# An antibody Fv against Cas1

The target is the CRISPR-associated endonuclease Cas1 from Bacillota, possibly a single domain of it.

Target sequence (residues unprefixed): MRKLLNTLYVTMPDAYLARDGENILIKTENEIRFRIPVHNLEGIVCFGFAGASPGLMHLCCERGVALSIRDRFTIICN

Starting Fv (heavy chain H:, light chain L:, each numbered sequentially): VH: QVQLVQSGAEVKKPGASVKVSCKASGYTFTGSFLHWVRQAPGQRLEWMGWIFPGLGTKKYSQKFQGRVTITRDTSASTAYMELSSLRSEDTAVYYCAGFFVDKYTRTLGNYWGQGTLVTVSS VL: DIQMTQSPSTLSASVGDRVTITCRASQSVDYDLAWYQQKPGKAPKLLIYDASYLLSGVPSRFSGSGSGTEFTLTISSLQPDDFATYYCQQHYLGRLTFGQGTKVEIK

Modelled complex:
């Protein structure tokens, strides 16, 4: 059942995705913060999107994490 | 090779508009952010906004909100920045820039257009 | 708007010197900071992203550190190619602001 837990779904429309070491940091303007370890993650699916840092893009590519928006556009490792 | 190639220099009068193009090649245009940044002579870099071409999603700098429009044509792999109500202080070099992650080498790249000089003078 | 202030504005140095440039944010930007090098008449080049990560192809004499409101770019042994203007740039929550720049000149 780890395959169901290996995809992160980001539903907050103002979510900004950033890197903090080996973690994905999800931040919003109202200061909600989530830290998600990358080591078991296969993908991130965003329903809304406010941006991603260069470091987040690089971390996802290094670790083979697919970053997509509404399952239509992949923004890493095309 | 990733390239960002911009339209040529322009001379404009105050009150006019300018539209600068940025043609991308060597990467998937719809899957990467593209930024517009300007630099007046002897001044710091100023971020104007970004677009995500796949969705058309964009964010503008507060300073330029209301005067800047960033668009794209996905079939031409080209982004556009239009600045209206030009003033002499809008004289600057305008750049497009972006990040691309090369899946083959798993490395981050940062790419800038050659710059477009826009001169606003009476 | 998050204001970015660099110091010094101008720095005179010799080849071989250790050079340190600081950048201060008016509020915390976490690690969301980049360093750029720019030579006259050319587009900026990215050196450091997310405070401390060296872009591929950038010489290892460049390093970045800091978080929150205080950041440092260090050149361990200045080379002739390093005389340029350096800008910090924050990208907190997807909004970008550049510092005023630090010009590194030959002493």
């Amino acid at each position: 059942m780890r395959k169901l837990l290996n995809t992160l779904y980001v539903t907050m429309p103002d979510a900004y995705l950033a890197r903090d070491g080996e973690n994905i940091l999800i931040k919003t303007e109202n200061e909600i913060r989530f830290r998600i370890p990358v080591h078991n993650l296969e993908g991130i699916v965003c329903f809304g999107f406010a941006g991603a840092s260069p470091g987040l893009m690089h971390l996802c590519c290094e670790r083979g994490v697919a970053l997509s928006i509404r399952d239509r556009f992949t923004i890493i490792c095309n | 090779q990733v390239q960002l190639v911009q339209s040529g220099a322009e001379v404009k009068k105050p009150g006019a508009s300018v539209k600068v193009s940025c043609k991308a090649s060597g990467y998937t245009f719809t899957g990467s952010f593209l930024h517009w940044v300007r630099q007046a002579p002897g001044q710091r870099l100023e971020w104007m906004g970004w677009i995500f071409p796949g969705l058309g999603t964009k964010k503008y700098s507060q300073k330029f909100q209301g005067r800047v429009t960033i668009t794209r044509d996905t079939s031409a792999s080209t982004a556009y920045m239009e600045l209206s109500s030009l003033r002499s202080e809008d004289t600057a070099v305008y750049y497009c820039a972006g990040f691309f992650v090369d899946k083959y080498t798993r490395t981050l790249g940062n790419y800038w257009g050659q710059g477009t000089l826009v001169t606003v003078s009476s | 708007d998050i204001q970015m202030t660099q110091s010094p504005s101008t720095l005179s140095a010799s080849v071989g010197d250790r050079v340190t440039i600081t950048c201060r944010a008016s509020q915390s930007v976490d690690y969301d900071l980049a360093w750029y090098q720019q030579k006259p008449g050319k587009a900026p080049k990215l050196l450091i992203y997310d405070a401390s990560y060296l872009l591929s192809g950038v010489p290892s004499r460049f390093s970045g550190s800091g978080s929150g409101t205080e950041f440092t770019l260090t050149i361990s042994s200045l080379q002739p190619d390093d005389f340029a203007t350096y800008y910090c740039q924050q990208h907190y929550l997807g909004r970008l602001t550049f510092g005023q720049g630090t010009k590194v000149e030959i002493k």

All structures and effects described here are computed predictions, and none has been confirmed by experiment.

## Light-chain contacts with the helix, Lys27 and Arg19

The first mutant changes L:tyrosine 49 to arginine. This framework tyrosine lies against Pro54 and Gly55 in a target helix and hydrogen-bonds to His58. For this variant, predicted binding to the target deteriorates sharply. The complex can no longer be modelled with confidence, so the new contacts are unknown. A flexible, charged chain is plausibly a poor replacement for a flat ring on this surface.

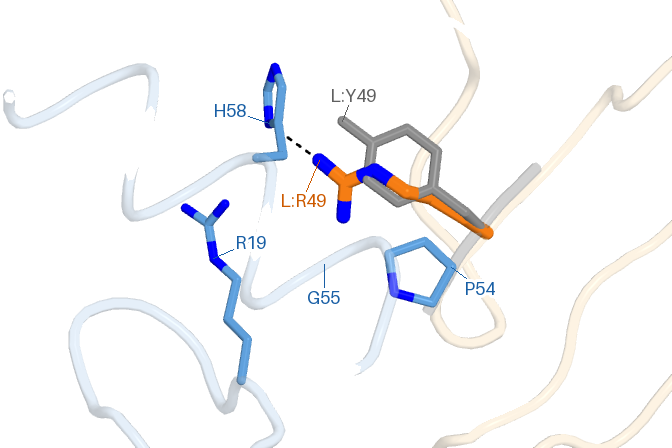
L:tyrosine 49 to arginine near Pro54, Gly55 and His58, with the old side chain gray, the new one orange and target residues blue. Dashes in these pictures mark polar contacts in a single prediction; a bond that most other predictions lack is treated as absent in the text.

The next substitution, L:aspartate 32 to glutamine, alters a CDR-L1 residue that forms a salt bridge with Lys27. The binder with glutamine should bind the target far less avidly than the running best, still the starting design. L:Gln32 hydrogen-bonds to the Arg19 backbone instead, and L:Asp50 loses its bonds to Ser53 and Gly55. The missing negative charge and the disturbed neighbor likely both contribute.

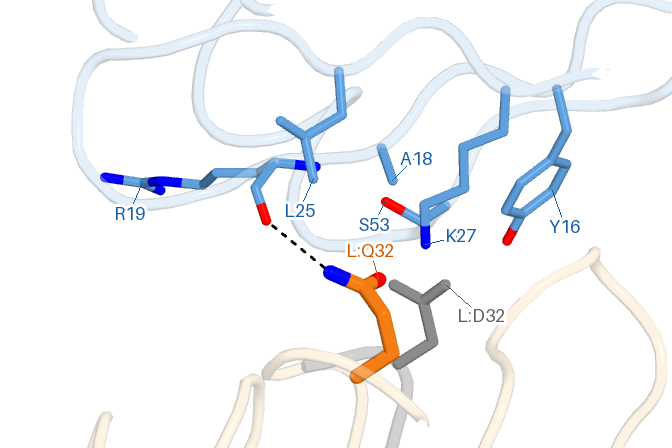
L:aspartate 32 to glutamine, with Tyr16, Arg19, Lys27 and Ser53.

Another mutant combines L:aspartate 32 to serine with L:tyrosine 53 to arginine. The aspartate pairs with Lys27, while the CDR-L2 tyrosine rests against Arg19 and hydrogen-bonds to it. This variant is predicted to bind the target worse. L:Ser32 offers Lys27 only a neutral hydrogen bond, and L:Arg53 brings a positive charge close to Arg19. Either could be costly on this basic surface.

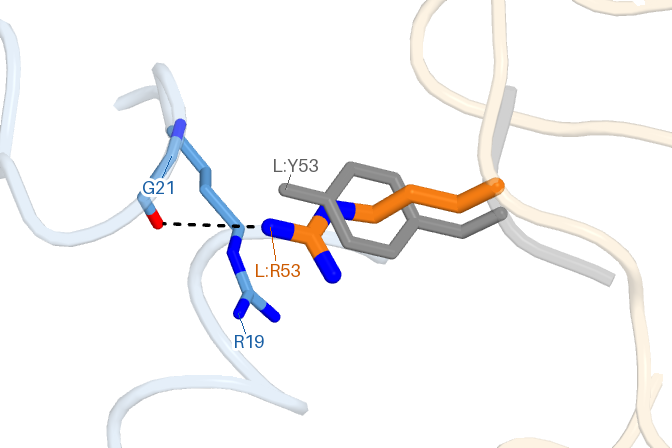
L:tyrosine 53 to arginine, with Arg19 and Gly21.

## The third CDR loops

In CDR-H3, the substitution H:valine 101 to tryptophan replaces a small side chain touching Met57 and Cys61. With tryptophan here, predicted binding to the target gets better, and this mutant becomes the running best. The indole spans His58, Cys61, Glu62 and Cys77, and the backbone of H:Gly31 gains a hydrogen bond to Ile76. Broader coverage of the helix and the C-terminal loop appears to outweigh contacts lost by H:Lys103 and H:Arg106.

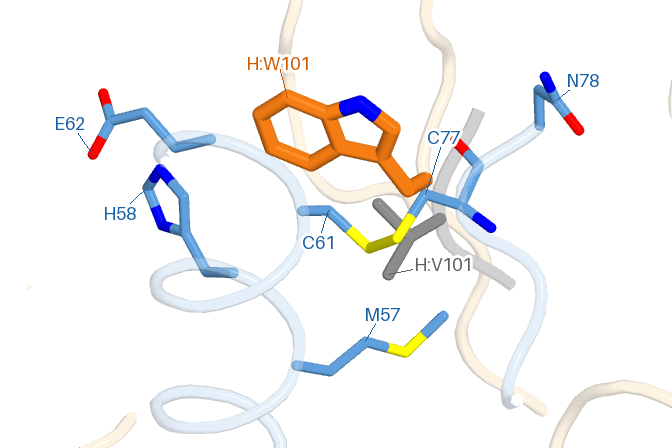
H:valine 101 to tryptophan, with Met57, His58, Cys61, Glu62 and Cys77.

In CDR-L3, L:glycine 94 to arginine adds a side chain where the binder only grazes Tyr16. After this substitution, the binder is predicted to hold the target far more loosely than the running best does. No reliable arrangement of the complex emerges. The site may lack room for arginine, or the loop may need glycine's backbone flexibility.

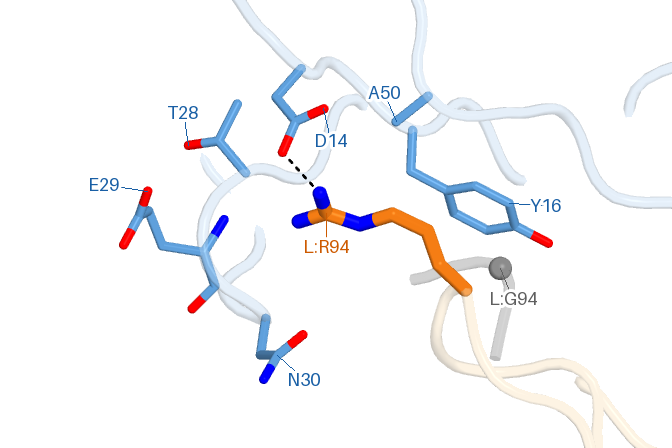
L:glycine 94 to arginine, with Tyr16, Thr28, Glu29 and Ala50.

## Around Phe49 and the C-terminal segment

The next mutant pairs H:phenylalanine 33 to valine with H:leucine 55 to serine. The CDR-H1 phenylalanine covers Phe49, Gly51 and Ala52, and the CDR-H2 leucine touches Ile69 and Phe73. For this variant, predicted binding improves, and both substitutions are carried forward. H:Val33 keeps the Phe49 contact, which H:Trp50 now shares, while H:Ser55 stays against Phe73 and hydrogen-bonds to Arg70 through the backbone. Smaller residues may let the loops settle more closely, although neither substitution can be credited alone.

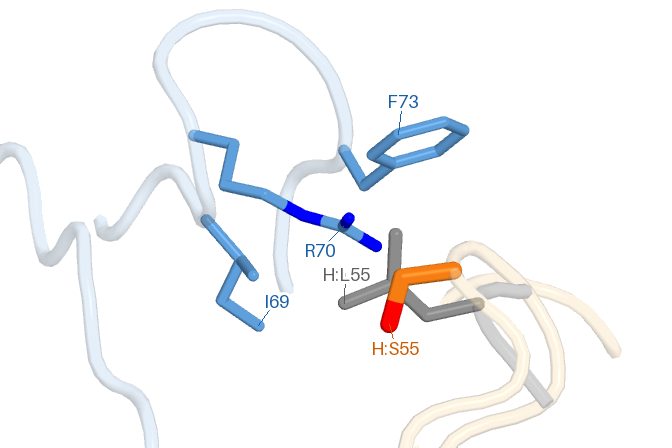
H:leucine 55 to serine, with Ile69, Arg70 and Phe73.

H:glycine 31 to phenylalanine is then combined with the reversion H:valine 33 to phenylalanine. The glycine makes a backbone hydrogen bond to Ile76, and the valine touches Phe49. The binder with both rings should bind less avidly than the running best. H:Phe31 reaches Phe73 and Ile76 but lacks the backbone bond, while H:Phe33 regains its earlier contacts and H:Trp50 loses Phe49. Two bulky residues so close together may crowd the loop.

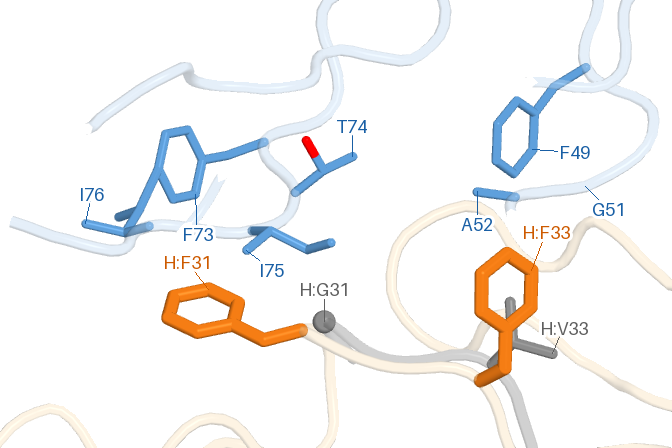
H:glycine 31 to phenylalanine and H:valine 33 to phenylalanine, with Phe49, Gly51, Phe73 and Ile76.

Another pair is H:lysine 103 to isoleucine and L:aspartate 30 to glutamate. The lysine touches Asn78 and bonds to its backbone, and the aspartate forms salt bridges with Lys27 and Arg33. This variant is expected to bind worse. H:Ile103 contacts Cys77 and Asn78 without the hydrogen bond, while L:Glu30 retains the salt bridges but L:Tyr92 loses touch with Lys27. The lost bond or the longer acid could be responsible.

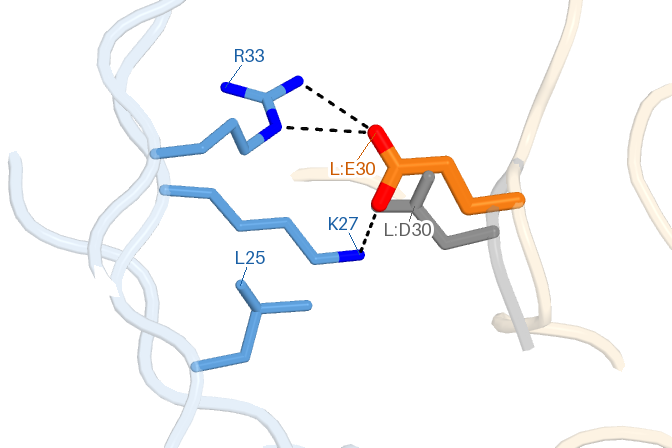
L:aspartate 30 to glutamate, with Leu25, Lys27 and Arg33.

H:phenylalanine 52 to histidine changes a CDR-H2 ring that sits against Ile69, Phe73 and Ile75. With histidine here, predicted binding stays about where it was, and the running best is unchanged. H:His52 keeps those contacts and adds a hydrogen bond to the Thr74 backbone. That bond may just offset the cost of placing a more polar ring on a hydrophobic patch.

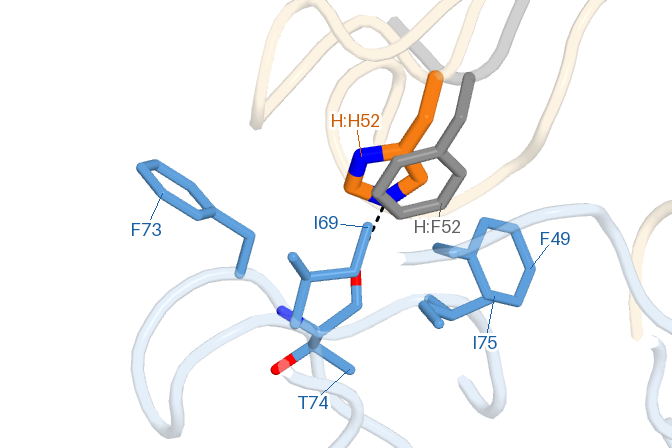
H:phenylalanine 52 to histidine, with Ile69, Phe73, Thr74 and Ile75.

The following mutant joins H:glycine 31 to phenylalanine with H:phenylalanine 52 to histidine, again replacing the glycine bonded to Ile76 and the ring on the hydrophobic patch. After these substitutions, the binder is expected to hold the target more tightly than the running best does, and both are retained. H:Phe31 lies along Thr74, Ile76 and Asn78, this time preserving the backbone bond, and H:His52 again bonds to Thr74. Because histidine alone makes little difference, the gain seems to come from H:Phe31 in this setting. Its earlier showing beside H:Phe33 and H:Phe52 suggests that its value depends on its neighbors.

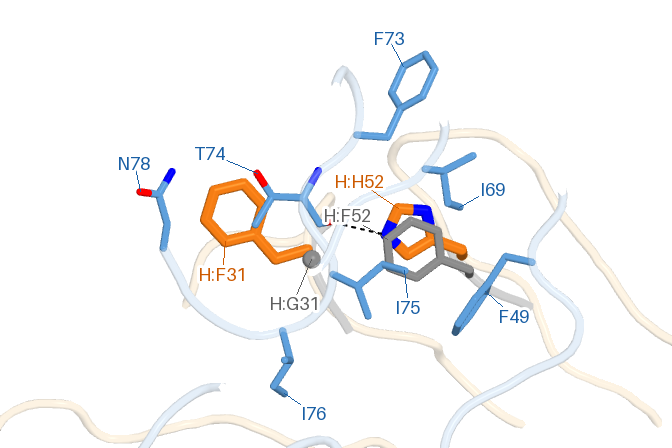
H:phenylalanine 52 to histidine and H:glycine 31 to phenylalanine, with Phe73, Thr74, Ile75, Ile76 and Asn78.

H:serine 32 to tyrosine and H:glycine 54 to tyrosine enlarge residues that only brush Ile76 and Phe73, respectively. For this variant, computed binding deteriorates. H:Tyr32 reaches Met57 and H:Tyr54 rests on Phe73, but H:Phe31 and H:His52 lose their hydrogen bonds to the target backbone. The added bulk seems to push the loops out of register with that segment.

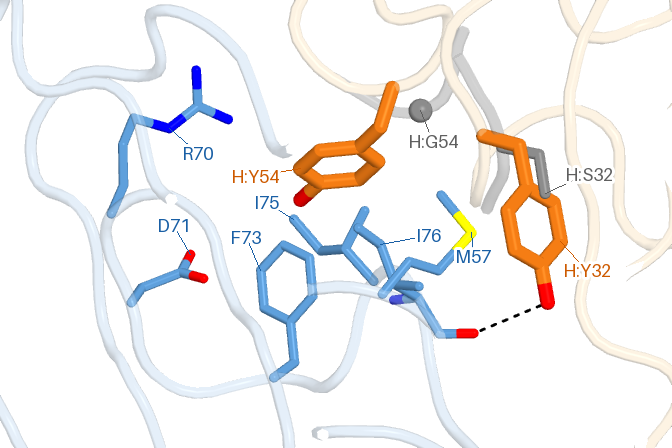
H:serine 32 to tyrosine and H:glycine 54 to tyrosine, with Met57, Phe73 and Ile76.

## Around Ala50 and Gly55

H:lysine 59 to valine accompanies L:glycine 94 to asparagine. The lysine touches Ala50 and bonds to its backbone, and the glycine lightly contacts Tyr16 and Ala50. The binder with this pair should bind less avidly than the running best. H:Val59 makes no lasting contact, while L:Asn94 meets Tyr16 and Gly51, and L:Asp50 loses its bond to Ser53. Valine cannot supply the lysine's hydrogen bond, and a side chain at L:94 may again be unwelcome.

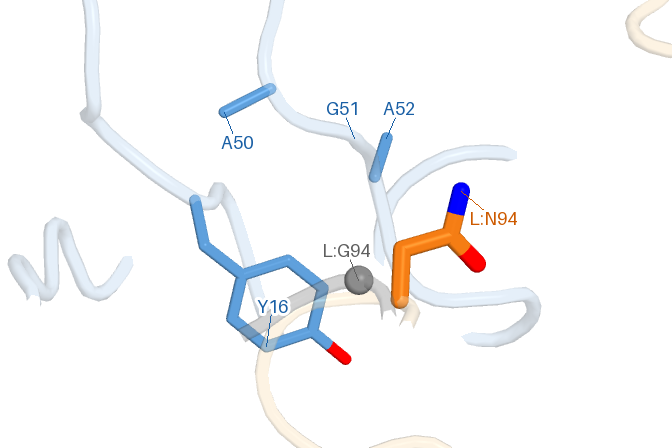
L:glycine 94 to asparagine, with Tyr16, Ala50 and Gly51.

The next mutant carries H:serine 32 to proline and L:aspartate 50 to tyrosine. The serine skims Ile76, whereas the CDR-L2 aspartate sits against Pro54 and Gly55, hydrogen-bonding to Ser53 and the Gly55 backbone. This variant is predicted to bind far worse. H:Pro32 scarcely reaches Ile75, and L:Tyr50 bonds instead to the backbone of Arg19 and Gly21. L:Asp30 and L:Tyr92 lose their bonds to Arg33, suggesting that the large ring displaces the light chain, though proline may also contribute.

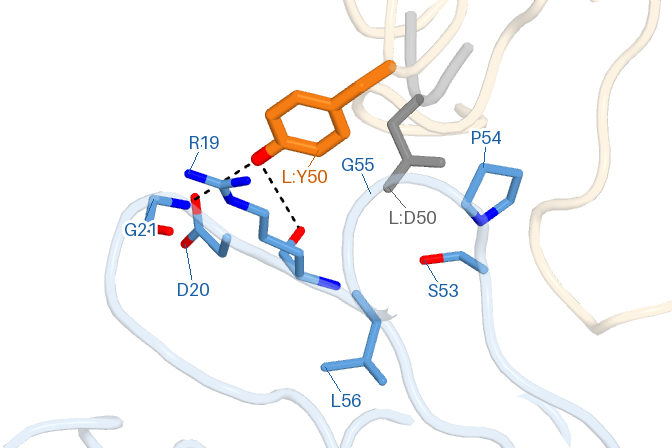
L:aspartate 50 to tyrosine, with Arg19, Gly21, Ser53 and Gly55.

L:aspartate 50 to serine is then paired with L:leucine 93 to lysine. The aspartate bonds to the start of the helix, and the CDR-L3 leucine lies along Lys27, Thr28 and Glu29. With this pair, predicted binding gets much worse. The placement of the binder becomes too uncertain to assign contacts. A carboxylate suits the exposed backbone amides at a helix start, which serine may satisfy poorly, and the new lysine could be repelled by Lys27.

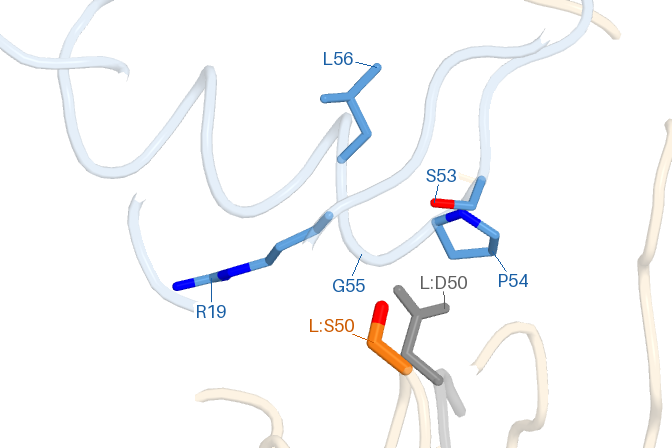
L:aspartate 50 to serine, with Ser53, Pro54 and Gly55.

## Around Ile76, Lys27 and Arg33

H:phenylalanine 31 to arginine is combined with L:aspartate 30 to tyrosine. The phenylalanine covers Thr74, Ile76 and Asn78, and the aspartate bridges Lys27 and Arg33. After these substitutions, the binder is predicted to hold the target more loosely than the running best does. H:Arg31 preserves the ring's contacts and the backbone bond, but L:Tyr30 touches only Ile32. The lost salt bridges are the likelier cause, although neither substitution is tested separately.

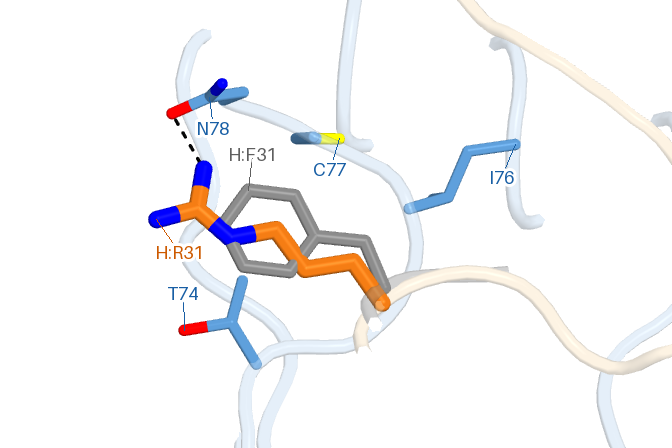
H:phenylalanine 31 to arginine, with Thr74, Ile76 and Asn78.

H:leucine 108 to isoleucine comes with L:tyrosine 92 to arginine. The CDR-H3 leucine contacts Pro54, His58 and Ile76, and the CDR-L3 tyrosine leans on Lys27 and hydrogen-bonds to Arg33. For this variant, binding is expected to deteriorate. H:Ile108 touches Met57 and His58 instead, while L:Arg92 bonds to Asn30 but sits near Lys27, and L:Asp30 loses its bridge to Arg33. Charge repulsion and altered packing are both plausible causes.

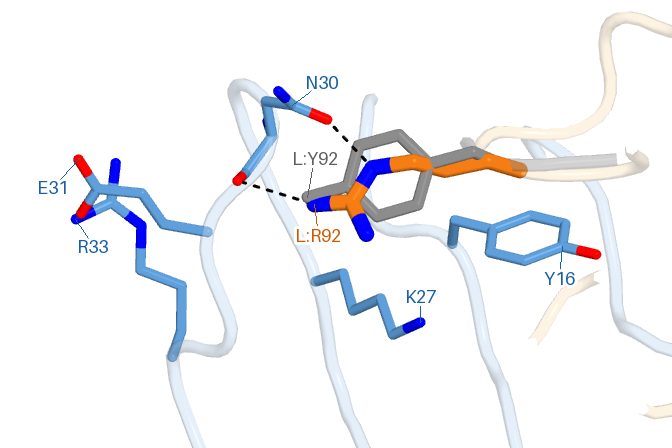
L:tyrosine 92 to arginine, with Lys27, Asn30 and Arg33.

## The resulting interface

The best design carries H:Phe31, H:Val33, H:His52, H:Ser55 and H:Trp101, with the light chain unchanged. It is predicted to bind far better than the starting design, through a confidently modelled interface.

Final sequence: VH: QVQLVQSGAEVKKPGASVKVSCKASGYTFTFSVLHWVRQAPGQRLEWMGWIHPGSGTKKYSQKFQGRVTITRDTSASTAYMELSSLRSEDTAVYYCAGFFWDKYTRTLGNYWGQGTLVTVSS VL: DIQMTQSPSTLSASVGDRVTITCRASQSVDYDLAWYQQKPGKAPKLLIYDASYLLSGVPSRFSGSGSGTEFTLTISSLQPDDFATYYCQQHYLGRLTFGQGTKVEIK

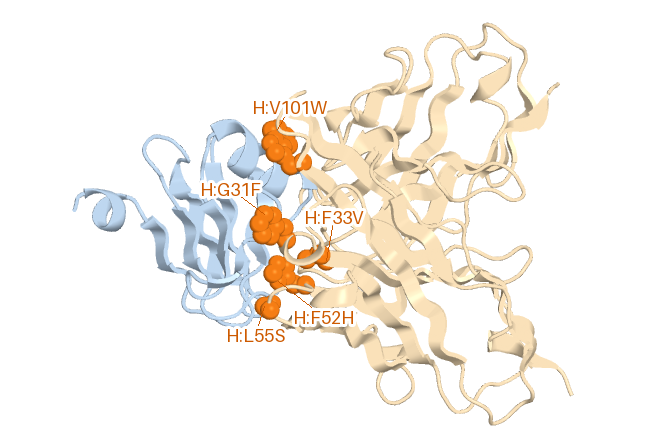
The final complex, with the target pale blue, the binder pale orange and side chains that differ from the start as orange spheres.

On the light chain, the predictions favor aspartates at L:30 and L:32 facing Lys27 and Arg33, and another at L:50 at the start of the helix. They favor tyrosines at L:49, L:53 and L:92, which combine packing with hydrogen bonds to His58, Arg19 and Arg33, along with leucine at L:93 and glycine at L:94.

On the heavy chain, they favor a large aromatic at H:101 against the helix, leucine at H:108, and phenylalanine at H:31 with its backbone bond to Ile76 intact. H:52 accepts either ring tested against Ile69, Phe73 and Ile75. Smaller residues at H:33 and H:55 and the lysine at H:59 also suit the modelled complex, although the evidence for these comes only from paired substitutions.

The predictions disfavor positive charge near Arg19 or Lys27, removal of the light-chain acids, and added bulk that gains contacts at the expense of existing hydrogen bonds to the target backbone.